The starting design is a 76-residue minibinder that lays two of its three helices against its target, the copper-sensing transcriptional repressor CsoR from Oscillospiraceae.

Target sequence: MSEHKCECCGRKKVRSEEEYKRLLNRLSRIEGQVRGIKAMVEESAYCPDILTQCAAVNAAMNAFSRELLTNHIRTCVADDIRAGRDETIDELAATLQKLMK

Starting design: SRELAAMLFEPAFDLLLEAANDSFAAGDDEVGRNLARAIQRLAQALEDDPHYDDRIDALVQRARRRLRRIKRRYGQ

Predicted structure:
């Protein structure tokens, strides 16, 4: 019923489409980086060179996660907290606690 | 991982603190207070988590200090 993504962040077309494009661009870069790592393995590249590329992919994934969370907070903070609804912050806390593990 | 979590805590607090400051500056005191409460709830939840460590503590305590400054600035 909903789009294929998080229901709390994908519905506002003007703003969501722009932020969605940025997220997709980040993922496209990550896809290319992973394909590069695969090619390095196929060509028997030096392990340290492969590990360096792995670190770059991890950093790119972290940057993607950061932007995704930022977009989520901006939408949730704007409406729910203004209205005095605290459930959104409890959900954020729970998500962050899961990431701490 | 804790490293990923720490990387996400800072922007989370930054955005909430900016929103609180902007709300008080605009005279929307109820909204500012709601955001201040949300910041405090987030900080408390992290402090209560068994995976809370010194890096996360530094980020949380910085956020608490910034919130106190905002409250003082706007008489809250």
């Amino acid at each position: 019923m909903s789009e294929h993504k998080c229901e709390c962040c994908g519905r506002k077309k003007v703003r969501s489409e722009e932020e969605y494009k940025r997220l997709l661009n980040r993922l496209s870069r990550i896809e290319g980086q992973v394909r590069g790592i695969k090619a390095m393995v196929e060509e028997s590249a030096y392990c340290p060179d492969i590990l360096t590329q792995c670190a770059a992919v991890n950093a790119a994934m972290n940057a993607f996660s950061r932007e995704l969370l930022t977009n989520h907070i901006r939408t949730c903070v704007a409406d729910d907290i203004r209205a005095g609804r605290d459930e959104t912050i409890d959900e954020l806390a729970a998500t962050l606690q899961k990431l701490m593990k | 991982s804790r490293e990923l979590a720490a990387m996400l805590f800072e922007p989370a607090f930054d955005l909430l603190l900016e929103a609180a400051n902007d709300s008080f500056a605009a005279g929307d005191d109820e909204v500012g207070r709601n955001l201040a409460r949300a910041i405090q709830r987030l900080a408390q939840a992290l402090e209560d988590d068994p995976h809370y460590d010194d890096r996360i503590d530094a980020l949380v305590q910085r956020a608490r200090r910034r919130l106190r400054r905002i409250k003082r600035r706007y008489g809250q």

Binder helix 1 rests Leu8 on target Leu69, Phe9 on Leu96 and Met100, and Leu15 on Ile73. Helix 2 covers target Ile81 and Ile89 and forms salt bridges with Asp86 and Asp90. Throughout, residues numbered 62 or higher are the target's, and the others named are the binder's.

All structures and binding changes come from computed predictions of each variant's interface, not from measurement. Each mutant is built on and compared with the reference, the best design so far.

Problem: Is Leu35Phe predicted to be neutral for binding?

Solution: No, it is predicted to be highly beneficial. On helix 2, leucine contacts only target Ile81, whereas phenylalanine also reaches Ala78 and Arg82, probably burying more surface. This mutant becomes the reference.

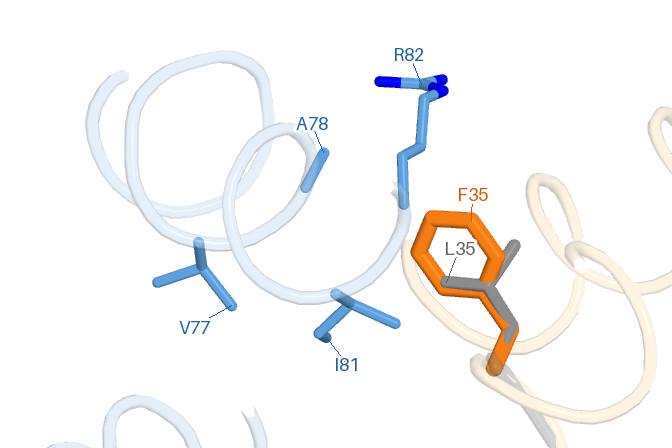
Leu35Phe, with the old side chain gray, the new one orange, and target Val77, Ala78, Ile81 and Arg82 blue. Only one of the repeated predictions is pictured each time, with dashes for its possible hydrogen bonds; only those that persist from model to model count as bonds in the text.

Problem: What does Ala12Lys do to predicted binding?

Solution: It greatly impairs predicted binding and is dropped. Ala12 on helix 1 just grazes target Ile73, and the mutant cannot be placed reliably. A long, charged side chain may not fit beside that hydrophobic surface.

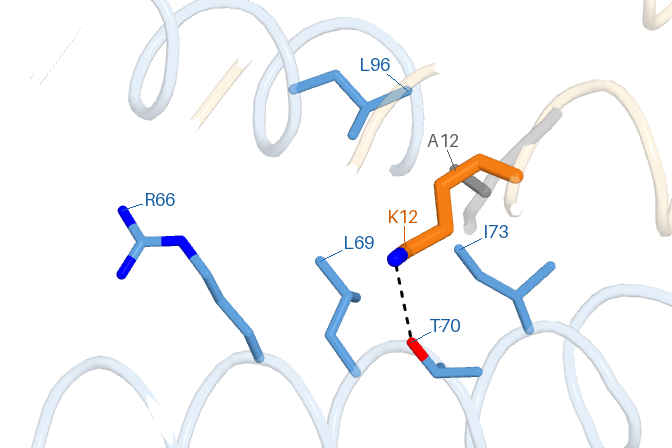
Ala12Lys with target Leu69, Thr70 and Ile73.

Problem: With Ala12Arg, Leu15Met and Leu42Pro, is the binder expected to become less sticky?

Solution: Yes, far less sticky in the prediction, so the reference stands. Leu15 normally meets target Thr70, Ile73 and Arg74, and Leu42 meets Ile89 and Ala93, but this mutant has no dependable bound arrangement. Arginine may crowd position 12 and proline may disrupt helix 2, though neither effect is isolated.

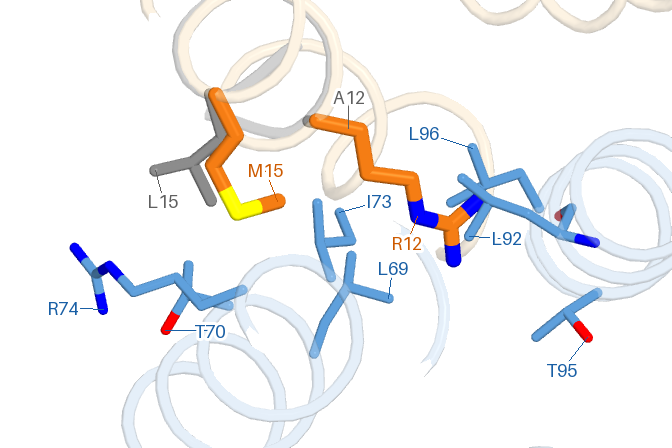
Leu15Met and Ala12Arg, laid onto the reference's pose, with target Thr70, Ile73 and Arg74.

Problem: Is the Arg2Leu mutant predicted to be a stronger binder?

Solution: No, it is predicted to bind about as well and is not kept. At the start of helix 1, arginine skims target Leu99 and Met100. Leucine settles against Met100, and binder Leu8 reaches Leu96, without evident benefit.

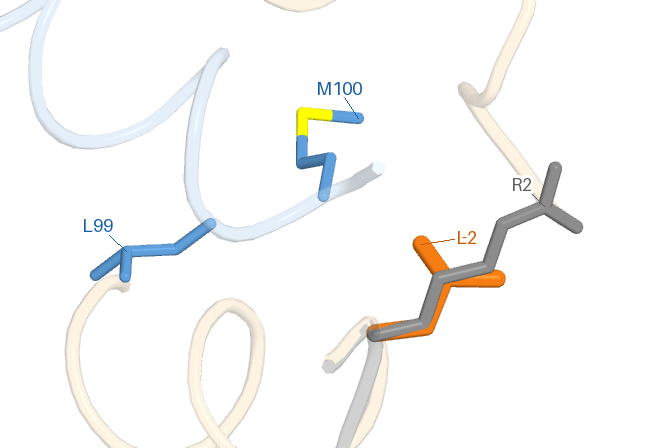
Arg2Leu with target Leu99 and Met100.

Problem: Consider Ser1Val, Asp49Thr and His51Met. Do they raise, lower or preserve predicted binding?

Solution: These loop edits lower predicted binding and are discarded. Val1 trades a backbone hydrogen bond with target Leu99 for contact with Met100. Thr49 and Met51 still touch Met100 but give up the Gln97 hydrogen bond and the Lys101 contact, respectively, while binder Leu42 leaves Ile89. The losses may add up.

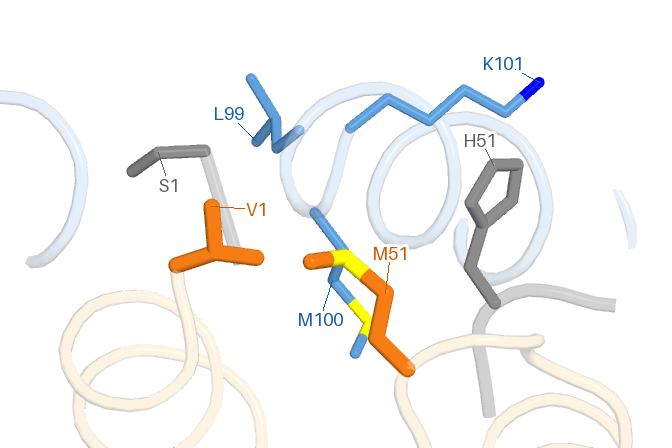
Ser1Val and His51Met with target Leu99, Met100 and Lys101.

Problem: After Leu42Val, does modelled binding go down?

Solution: No, modelled binding stays level, and leucine remains. The shorter valine only brushes target Ile89 and Ala93, and binder Asp49 loses its hydrogen bond to Gln97. New contacts from binder Leu46 to Leu96 and Met100 may compensate.

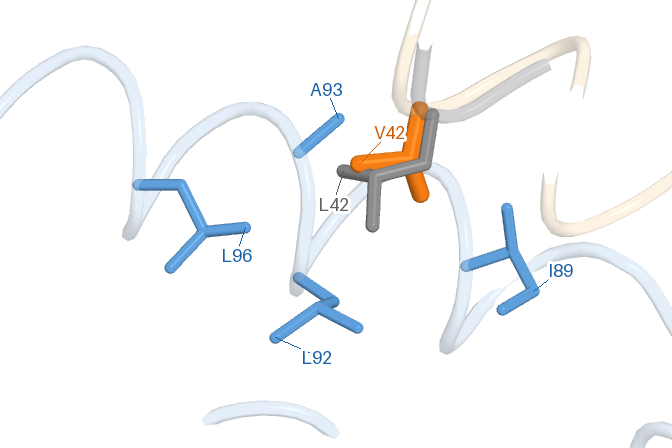
Leu42Val with target Ile89, Leu92, Ala93 and Leu96.

Problem: Is Phe9Ile neutral as far as predicted binding goes?

Solution: No, it is predicted to be beneficial and joins Phe35 in the reference. Isoleucine keeps target Leu96 but loses Met100, and the hydrogen bond from Asp49 to Gln97 disappears. The smaller side chain may fit more comfortably, but the contacts do not explain the gain.

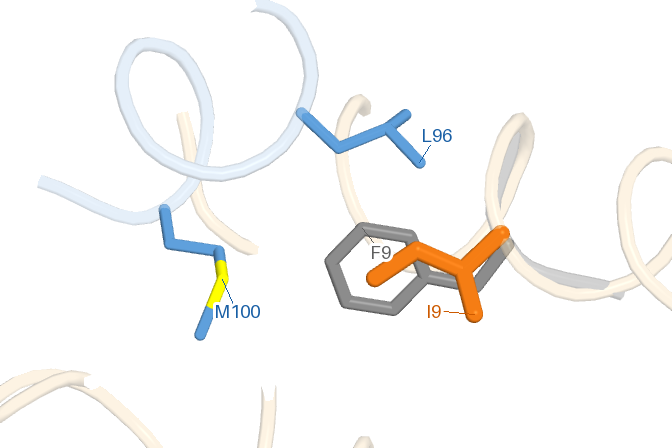
Phe9Ile with target Leu96 and Met100.

Problem: What does Asn34Arg do to computed binding?

Solution: It leaves computed binding about the same and is not adopted. Both side chains lie against target Ile81. Arginine adds Gly84 and moves a hydrogen bond from the backbone of Ile81 to that of Arg82, apparently an even exchange.

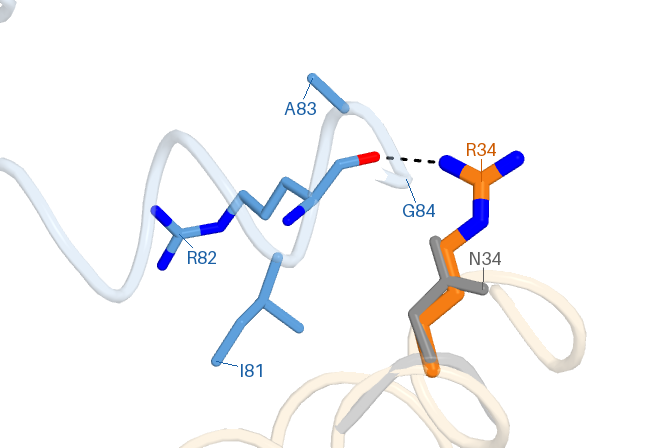
Asn34Arg with target Ile81, Arg82 and Gly84.

Problem: With Arg37Lys, is the binder predicted to hold the target less tightly?

Solution: No, its predicted grip is similar, and arginine stays. Lysine loses the salt bridge to target Asp86 and finds no lasting partner, suggesting that this bridge contributes little.

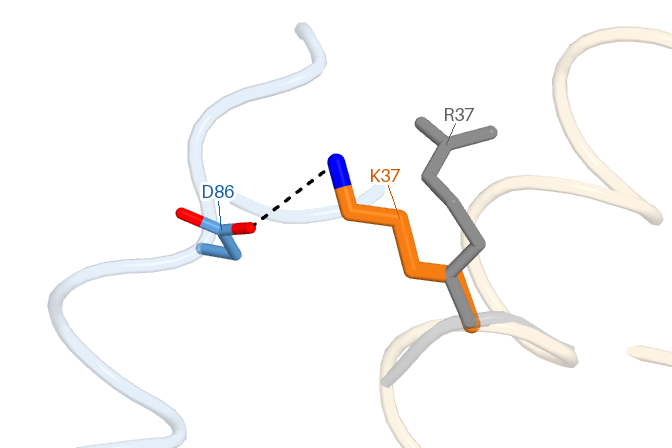
Arg37Lys with target Asp86.

Problem: Is the mutant with Leu8His, Phe35Tyr and Asp49Leu expected to bind more strongly?

Solution: No, it is a weaker predicted binder and is set aside. His8 adds target Ser65 and Leu99 but puts a polar ring against Leu69. Tyr35 loses Ala78, Leu49 loses Met100, and the binder's first two residues lose hydrogen bonds to the backbone of Leu99 and Met100. No single edit can be blamed.

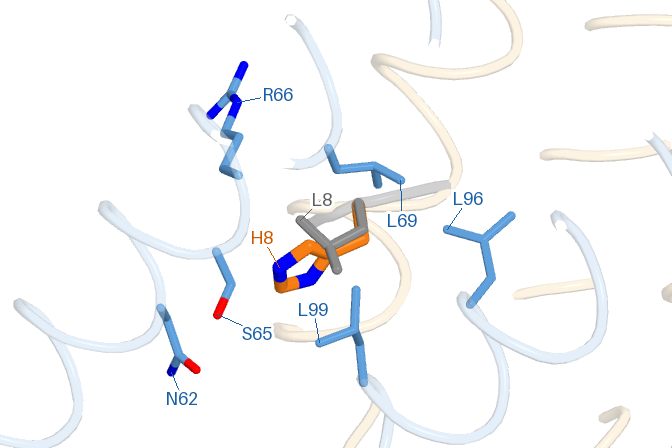
Leu8His with target Ser65, Arg66, Leu69 and Leu99.

Problem: Consider Leu16Phe, Asn34Tyr and Tyr52Asp. Do they raise, lower or preserve modelled binding?

Solution: They lower modelled binding sharply, so the reference holds. Leu16 on helix 1 makes only glancing contact, while Phe16 presses on target Ile73, Val77, Ile81, Ile89 and Leu92. Tyr34 adds Arg82 and Gly84 but forfeits the hydrogen bond to Ile81, and Asp52 in the loop lets go of Met100. Crowding at position 16 is one possible cause among several.

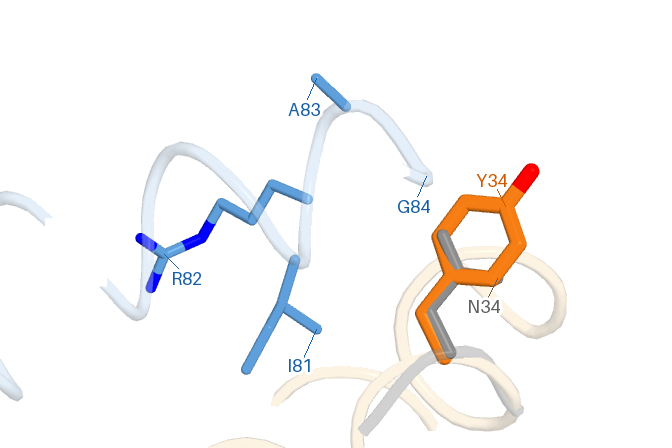
Asn34Tyr with target Ile81, Arg82 and Gly84.

Problem: After Arg41Leu, does predicted binding fall?

Solution: No, predicted binding stays level, and the edit is left out. Leucine still touches target Asp86 but loses Ile89 and the salt bridge to Asp90, so the charge on this helix 2 position seems dispensable.

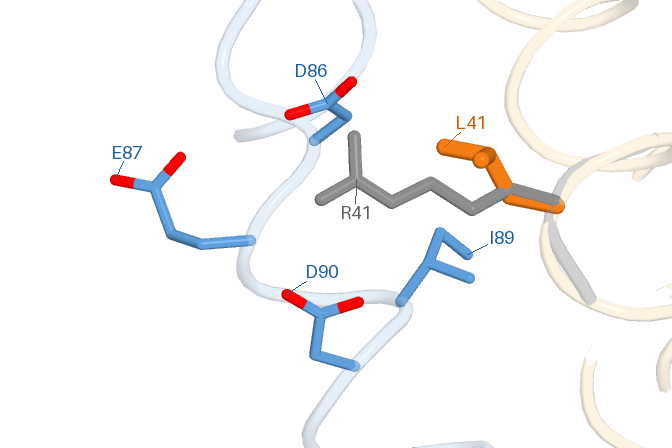
Arg41Leu with target Asp86, Ile89 and Asp90.

Problem: Is Leu42Tyr a neutral edit for computed binding?

Solution: No, it is computed to be detrimental and is rejected. Tyrosine keeps target Ala93 but shifts from Ile89 to Leu92 and Leu96, while binder Tyr52 loses Met100. Since valine is tolerated here, the ring's bulk or its hydroxyl may be the difficulty.

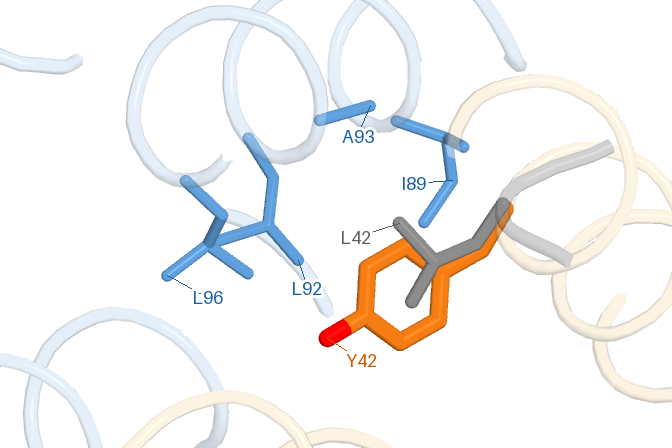
Leu42Tyr with target Ile89, Leu92, Ala93 and Leu96.

Problem: What do Ile9Tyr, Ala38Ile and Leu42Tyr do to predicted binding?

Solution: They impair predicted binding severely, and none is kept. The original residues sit against target Ile81, Ile89, Ala93 and Leu96, and enlarging all three yields no trustworthy complex. The drop exceeds that of Leu42Tyr alone, perhaps through further crowding.

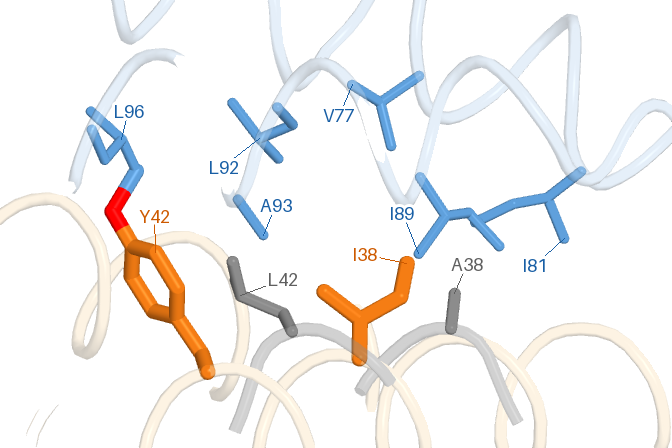
Leu42Tyr and Ala38Ile with target Ile81, Ile89, Ala93 and Leu96.

Problem: With Ala38Gly, is the binder expected to become less sticky?

Solution: No, it is predicted to be about equally sticky, and alanine is retained. Glycine loses target Ile81 and scarcely reaches Ile89, while binder Leu8 picks up Ser65. The alanine methyl group appears unnecessary.

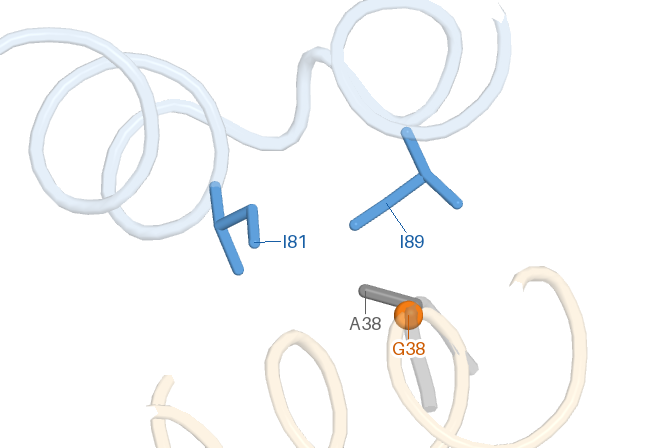
Ala38Gly with target Ile81 and Ile89.

Problem: Is the Ile56Phe mutant a stronger predicted binder?

Solution: No, it is expected to bind about as well, leaving the reference unchanged. Either side chain reaches from helix 3 to target Met100, and extra contacts from binder Arg2 and Leu4 bring no clear advantage.

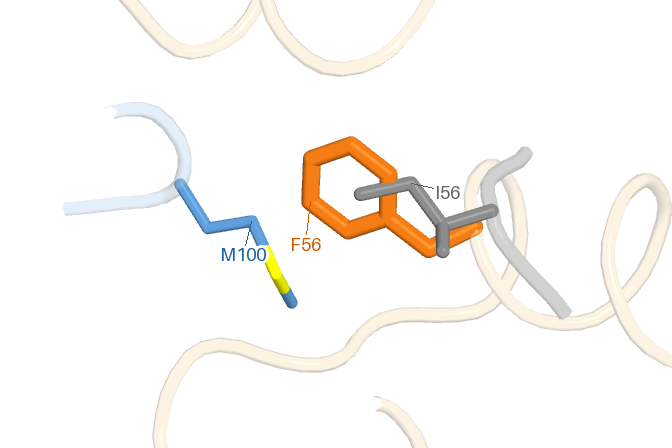
Ile56Phe with target Met100.

Problem: Consider Met7Leu. Does it raise, lower or preserve predicted binding?

Solution: It preserves predicted binding and is not carried forward. Leucine on helix 1 keeps target Asn62 and adds Arg66, and the two similarly sized hydrophobic side chains seem interchangeable.

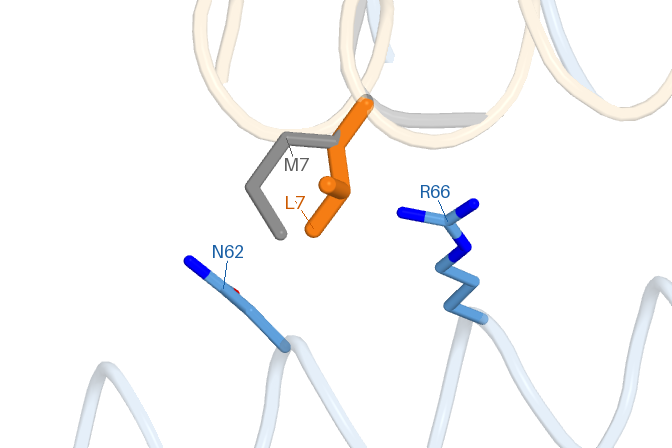
Met7Leu with target Asn62 and Arg66.

Problem: After Pro11Leu, Arg41Lys and Tyr52Asn, does modelled binding go down?

Solution: No, modelled binding goes up instead, and all three enter the reference. Leu11 keeps target Arg66 and adds Leu69, and replacing proline may steady helix 1. Lys41 retains the Asp90 salt bridge and gains another with Asp86, plus a hydrogen bond to its backbone. Asn52 largely withdraws from Met100, which binder Ile9 now reaches, and binder Glu18 pairs with Arg74 as Leu15 leaves it. The credit cannot be divided among the edits.

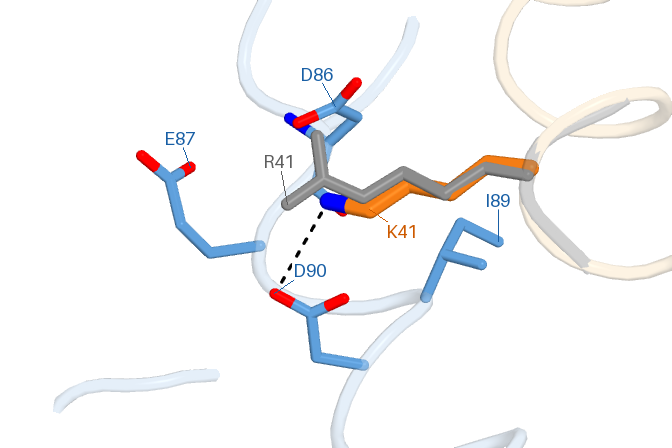
Arg41Lys with target Asp86, Ile89 and Asp90.

The best design overall carries Phe9Ile, Pro11Leu, Leu35Phe, Arg41Lys and Tyr52Asn, and is predicted to bind far better than the start.

Final design: SRELAAMLIELAFDLLLEAANDSFAAGDDEVGRNFARAIQKLAQALEDDPHNDDRIDALVQRARRRLRRIKRRYGQ

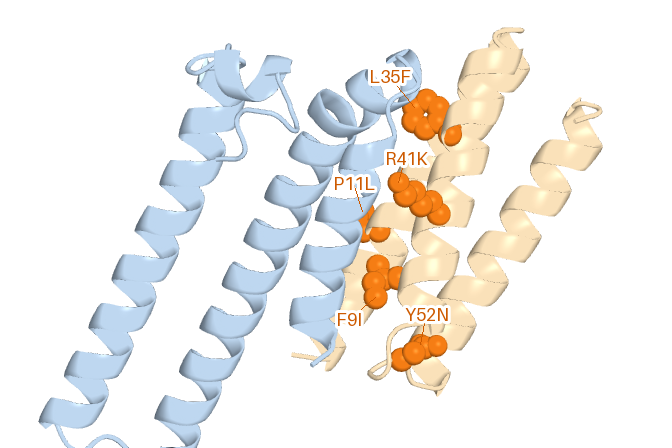
The final complex, with the target pale blue, the binder pale orange and the side chains that differ from the start as orange spheres.

For this target, the predictions favor a well-fitted hydrophobic face on binder helices 1 and 2. The clearest preferences are phenylalanine at 35, against target Ala78, Ile81 and Arg82, and isoleucine at 9, against Leu96. Leucines at 8, 11 and 15 cover the target from Ser65 to Ile73, and lysine at 41 meets Asp86 and Asp90, although Leu11 and Lys41 are supported only together with Asn52. Salt bridges from either 37 or 41 appear optional.

The predictions also favor keeping alanine at 12, a small residue at 38, and leucine or valine at 42. They argue against long, charged side chains at 12, tyrosine at 42, and enlarging several packed positions at once.